Target, a bacterial DUF2283 domain-containing protein: MKIKYFEDTDTALLEFSERPVFETREINENIYLDLDVKGNLIGMTIEHALSQANINEVSFQQISRQTA

Starting design, an 89-residue minibinder: SLEPDVGYIKRIIKLKIKRINRLMAEIDPKKAEKVIKEAKELASEAKNLVEKFKKDKSASLEERKKKLVEANERLSEGISLLKEVLASQ

Structure prediction before any mutation:
Amino acid sequence: MKIKYFEDTDTALLEFSERPVFETREINENIYLDLDVKGNLIGMTIEHALSQANINEVSFQQISRQTA
Amino acid sequence: SLEPDVGYIKRIIKLKIKRINRLMAEIDPKKAEKVIKEAKELASEAKNLVEKFKKDKSASLEERKKKLVEANERLSEGISLLKEVLASQ
């Protein structure tokens, strides 16, 4: 997974796959989803990213299954 | 061969043009004739920039990307203005 932040447009591009974009859908004025030909999510674009997320802090956590 | 990463912005511009067209179709043209004319000009200009991006050799790739960025911002402003007009109907 790649995350690109474009300072000049305040836009975050999340790339989940390298497959070609077949269709882009607008969720709202700030959020766009890139889909492949099968409808699988392959990318996401977030406009006005600084107002919506802390793009300077990225962390990954794998949460273990809870045991009772 | 060294095209900047502008694929995302071209796709967003195309969607914003569609959104402008949908918003304009809901507005009474007698109430907002000037706003509709300006929105059509913004959409036409942005469409031209997208279509000519690879073909226009008169400017650097960075200059052409900057024009796409500016067009994208102007489209967003136009969408906001059209939404305000709709809210006032």

The site comprised target strands and adjoining loops, where Phe6, Leu13 and Tyr32 offered nonpolar surface among the acidic Glu26, Glu29, Asp34 and Glu47. Binder helix 1 made most of the contacts, and helix 3 supplied the rest. All structures and binding outcomes described here were computed, not measured. Each candidate was made from, and compared with, the best design so far, termed the template.

The first candidate, I9N, replaced a helix 1 isoleucine that had no steady target contact. For this binder, the edit was predicted to hinder binding. No reliable pose emerged, possibly because asparagine supports a helix less well than isoleucine.

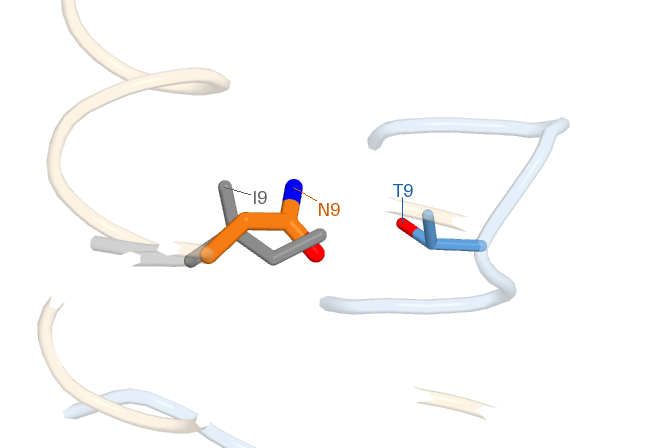
I9N laid onto the template's pose, with the old side chain gray, the new one orange and target Thr9 blue. These views use one predicted model apiece and draw its polar contacts as dashes; the text goes by what most predictions agree on, which may be fewer bonds.

Y8R/L15E changed two helix 1 residues: Tyr8, which lay against target Phe6, Thr11 and Leu13, and Leu15, which rested on target Thr24 and Tyr32. The pair was expected to improve binding greatly, and this candidate became the template. Arg8 kept the Leu13 contact and formed a salt bridge with target Asp34, while Glu15 retained leucine's partners. The pose shifted, and binder Lys16 gained packing against Tyr32. Better charge pairing may have helped, although neither edit was tested alone.

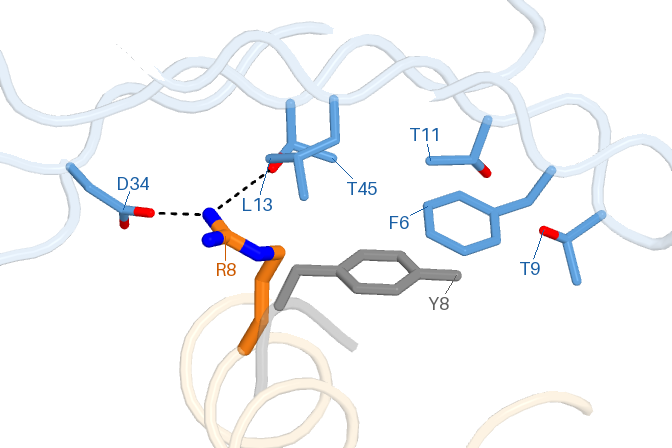
Y8R with target Phe6, Thr11, Leu13 and Asp34.

In helix 3, N72L replaced an asparagine hydrogen-bonded to target Glu47. The variant's predicted binding underperformed the template's. Leu72 only grazed Glu47, and new hydrogen bonds from binder Lys16 to target Tyr32 and the Glu29 backbone apparently did not compensate for the carboxylate's lost partner.

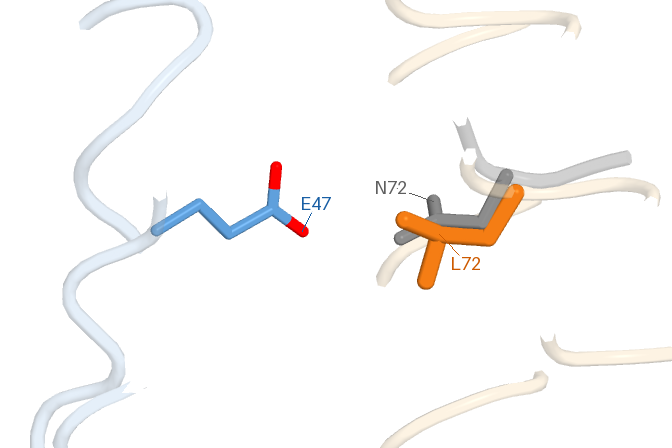
N72L beside target Glu47.

R11H/E15H altered Arg11, which contacted target Val21, hydrogen-bonded to Thr24 and paired with Asp34, along with Glu15, which touched Thr24 and Tyr32. With both histidines, the binder's engagement was predicted to be severely impaired. The complex could not be modelled confidently. Histidine, shorter and mostly neutral, probably could not reproduce arginine's network, though either edit may have contributed.

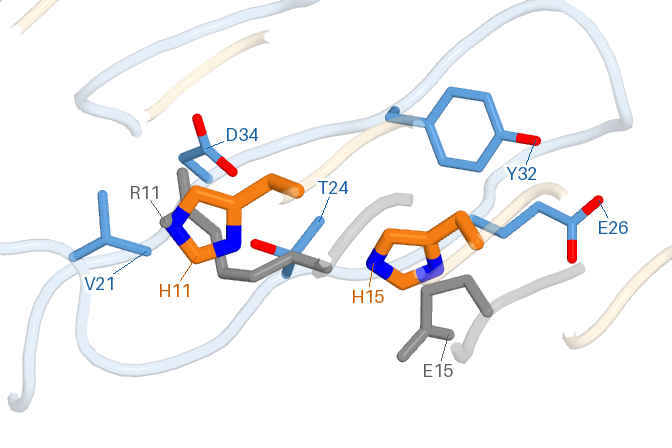
R11H/E15H with target Val21, Thr24, Tyr32 and Asp34.

I12R put a charge on helix 1 where isoleucine had packed against target Tyr32 and Thr45. The computed consequence was that binding held about level, and the template was kept. Arg12 preserved both contacts and added a salt bridge to target Glu47, while binder Arg8 paired with the target's Glu15. The cost of partly burying a charge may have offset these gains.

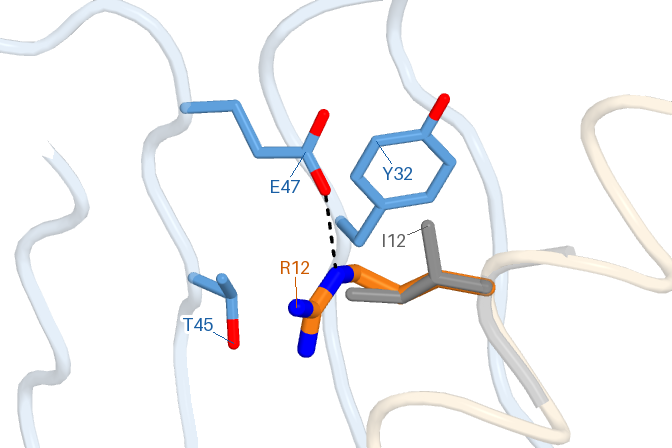
I12R among target Tyr32, Thr45 and Glu47.

I12K/R19K placed lysines at Ile12, which touched target Tyr32 and Thr45, and Arg19, which formed a salt bridge with target Glu26. After these edits, the binder was predicted to bind far more loosely. Its placement was uncertain. Lysine kept the charge at position 19, so side-chain shape there or poorer packing at position 12 may have mattered.

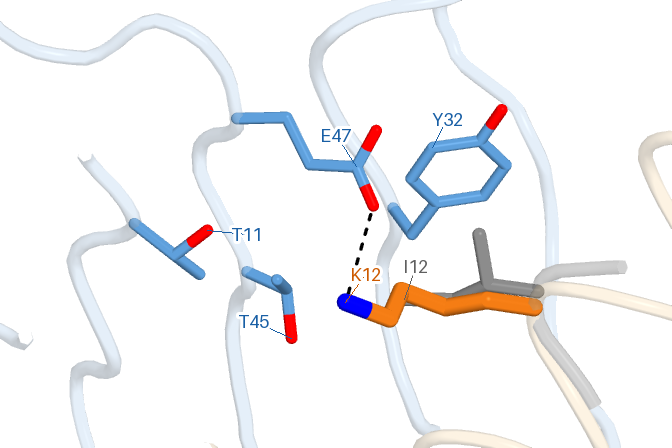
I12K with target Tyr32, Thr45 and Glu47.

K16L/N72R changed two partners of target Glu47: Lys16, which formed a salt bridge with it and also touched Tyr32, and the hydrogen-bonding Asn72. For this binder, the pair strongly hindered predicted binding. No dependable pose was found, suggesting that an arginine on helix 3 could not stand in for the two original polar contacts.

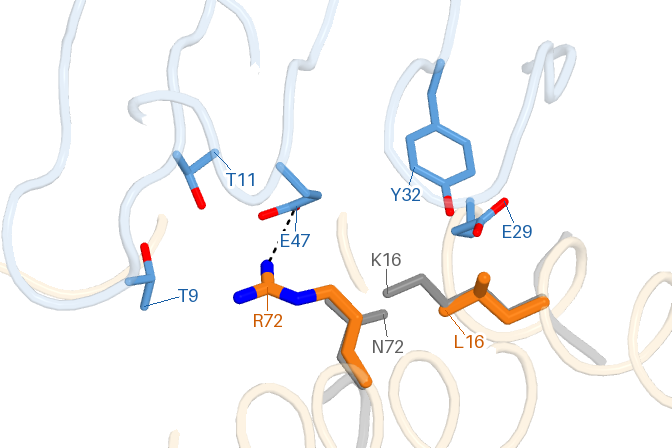
K16L/N72R near target Glu29, Tyr32 and Glu47.

R11E/V69M reversed the charge of Arg11, the partner of target Val21, Thr24 and Asp34, and enlarged helix 3 Val69, which skimmed target Thr9. The edits were expected to weaken binding greatly. The binding mode was unresolved. Repulsion between Glu11 and Asp34 was a plausible cause, although methionine's share could not be separated.

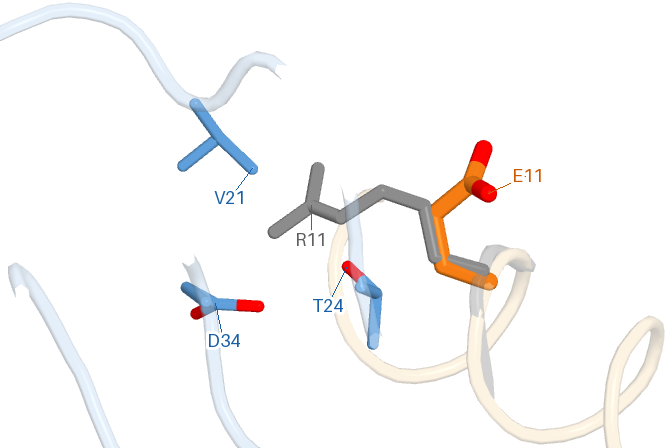
R11E with target Val21, Thr24 and Asp34.

E15L/R19K restored leucine where Glu15 met target Thr24 and Tyr32, and shortened Arg19, the partner of target Glu26. This variant's modelled binding fell below the template's. Leu15 added a contact with target Arg25 and Lys19 kept the salt bridge, but binder Arg22 lost its own bridge to Glu26, which may explain the decline.

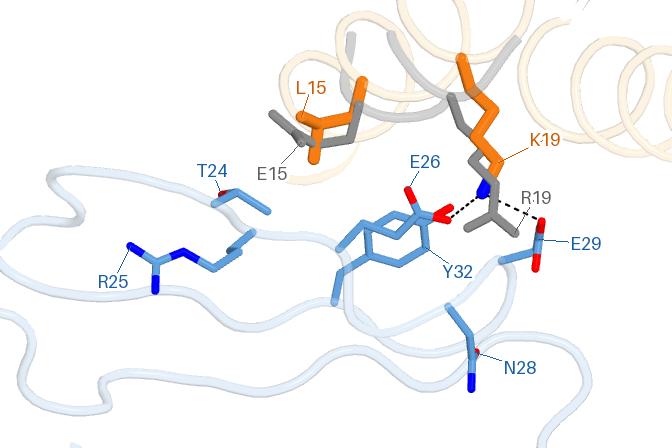
E15L/R19K with target Thr24, Arg25, Glu26 and Tyr32.

V69N/S76V edited two marginal helix 3 contacts, Val69 near target Thr9 and Ser76 near target Glu47 and His48. When the binder took on both, its predicted engagement was enhanced, and the edits were carried forward. Asn69 packed against Thr9 and Val76 against His48. Binder Lys16 traded packing on target Tyr32 for a hydrogen bond, and Arg19 reached target Glu29. A closer fit to the target's loops probably helped, though neither edit was isolated.

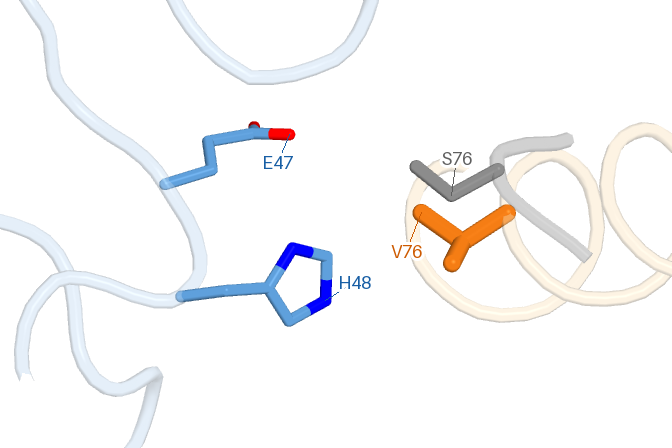
S76V beside target Glu47 and His48.

R19Q/N69S neutralized Arg19, which engaged target Glu26 and Glu29, and trimmed Asn69, which touched target Thr9. The computed consequence was much worse binding. The binder could not be placed with confidence. Loss of the Glu26 salt bridge was a likely factor, perhaps compounded by serine's shorter reach.

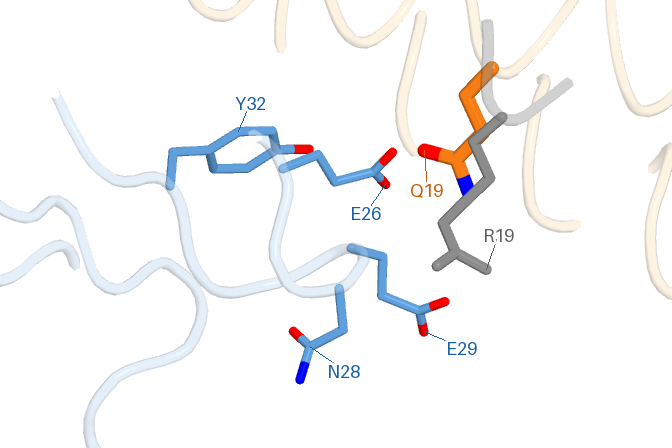
R19Q near target Glu26, Glu29 and Tyr32.

E15S/K83I removed Glu15, then resting on target Tyr32, and helix 3 Lys83, which lay against target Glu29 in a salt bridge. After this pair, the binder was expected to bind much more loosely. No trustworthy pose resulted. Serine offers little packing surface and isoleucine cannot pair with a carboxylate, so both contacts may have suffered.

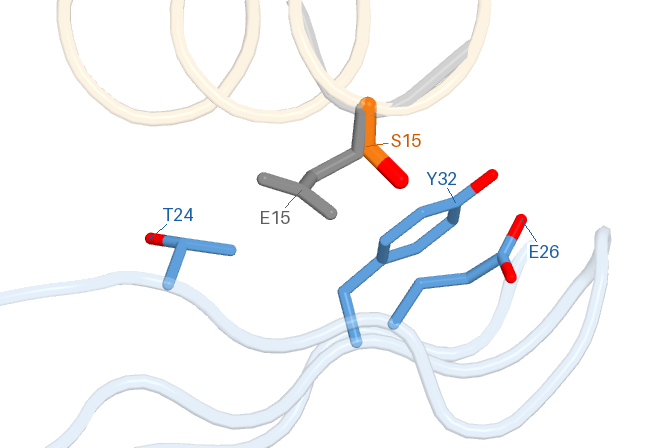
E15S laid onto the template's pose, with target Thr24, Glu26 and Tyr32.

P4Q replaced a proline at the start of helix 1 that made no persistent target contact. For this binder, the edit was predicted to help binding, and it entered the template. Gln4 made no steady contact either, so the interface did not explain the gain. A change in local backbone preference was one possibility.

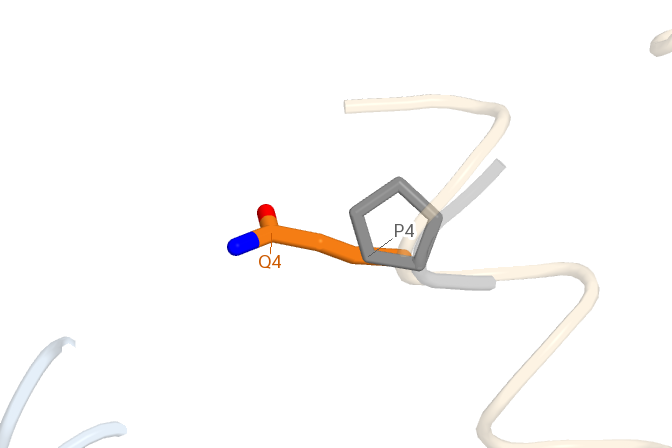
P4Q, with no target residue close enough to be drawn.

I12K/E15I changed two neighbors of target Tyr32: Ile12, which also touched Thr45, and Glu15, which also touched Thr24. The combination was expected to weaken binding sharply. The complex remained ill defined, perhaps because a charged amine and a branched side chain together fitted poorly around the tyrosine ring.

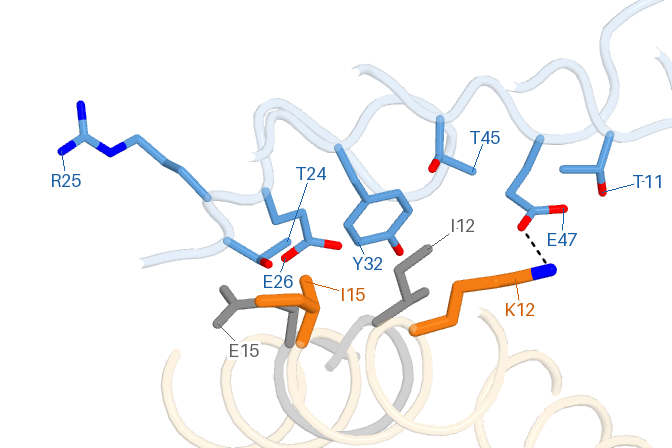
I12K/E15I with target Thr24, Tyr32, Thr45 and Glu47.

D5L/R19N replaced helix 1 Asp5, which only brushed target Phe6, and Arg19, which engaged target Glu26 and Glu29. The variant's predicted binding fell far short of the template's. Leu5 packed against target Phe6, Thr11 and Leu13, and binder Gln4 and Arg8 gained polar contacts. However, Asn19 made only a hydrogen bond to Glu26, binder Arg22 lost its salt bridge, and Val76 and Lys83 lost their packing. These losses apparently outweighed the gains near the start of helix 1.

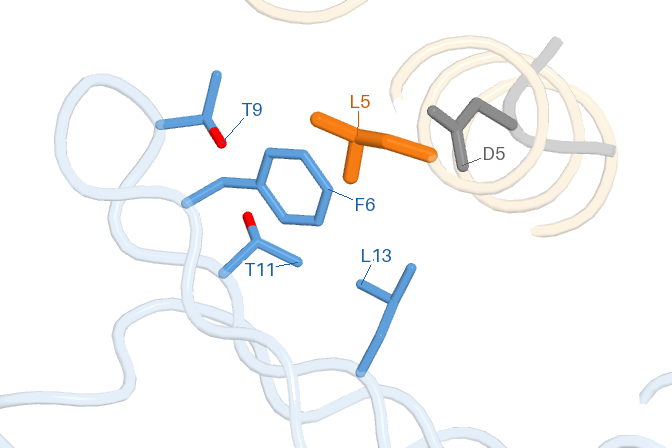
D5L with target Phe6, Thr11 and Leu13.

I12K/E15L exchanged Ile12, on target Tyr32 and Thr45, and Glu15, on target Thr24 and Tyr32. With these edits, the binder's modelled engagement was greatly impaired. Lys12 paired with target Glu47 but left Thr45, and Leu15 added target Glu26. Binder Arg8 gained salt bridges to target Glu15 and Asp34, while Lys83 lost its packing on Glu29. Every candidate carrying Lys12 had fared much worse, which implicated it without isolating it.

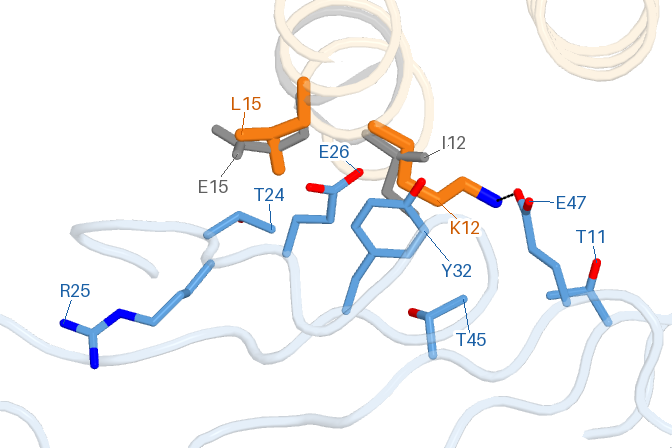
I12K/E15L with target Thr24, Glu26, Tyr32, Thr45 and Glu47.

E15Y introduced an aromatic ring where Glu15 touched target Thr24 and Tyr32. The predicted consequence was that binding worsened greatly. Tyr15 kept both contacts, reached target Glu26 and hydrogen-bonded to the Thr24 backbone. Binder Arg19, Val76 and Lys83, however, lost packing on target Glu26, His48 and Glu29, respectively, suggesting that the bulky ring disturbed the wider fit.

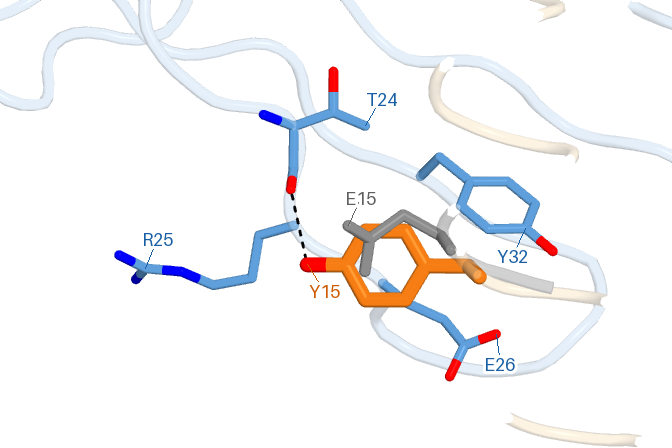
E15Y with target Thr24, Arg25, Glu26 and Tyr32.

The best design in the series carried P4Q/Y8R/L15E/V69N/S76V. Its interface was modelled with confidence, and its predicted binding was far better than that of the starting design.

Final design: SLEQDVGRIKRIIKEKIKRINRLMAEIDPKKAEKVIKEAKELASEAKNLVEKFKKDKSASLEERKKKLNEANERLVEGISLLKEVLASQ

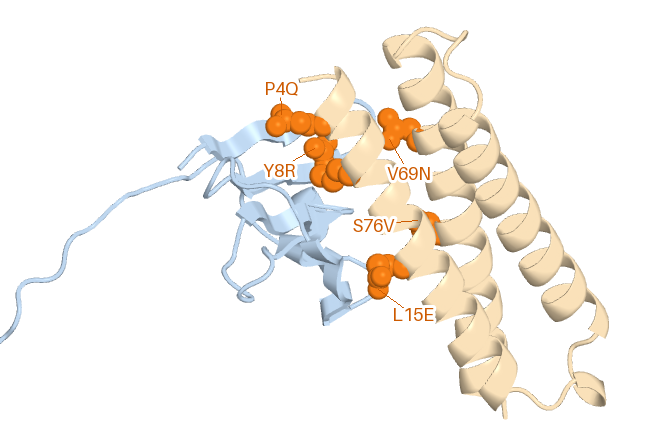
The final complex, with the target pale blue, the binder pale orange and side chains that differ from the start as orange spheres.

Overall, the predictions favored a binder that met the target's acidic residues with long, basic side chains: Arg11 for Asp34, Lys16 for Glu47, Arg19 and Arg22 for Glu26, and Lys83 for Glu29. Around target Tyr32, they favored isoleucine at binder position 12, with arginine tolerated, and glutamate at position 15. That glutamate's benefit came jointly with Arg8, which lay against target Leu13 in the final complex. On helix 3, they favored a hydrogen-bonding Asn72 and the compact Asn69/Val76 pair against target Thr9 and His48. Outside the contact surface, glutamine was preferred to proline at position 4.

The predictions disfavored binder Asn9, Tyr15 and Leu72 as single edits, as well as pairs that introduced Lys12 or replaced Arg11, Lys16, Arg19 or Lys83. Extra local contacts did not improve predicted binding when they came at the expense of existing ones with target Glu26, Glu29 or His48.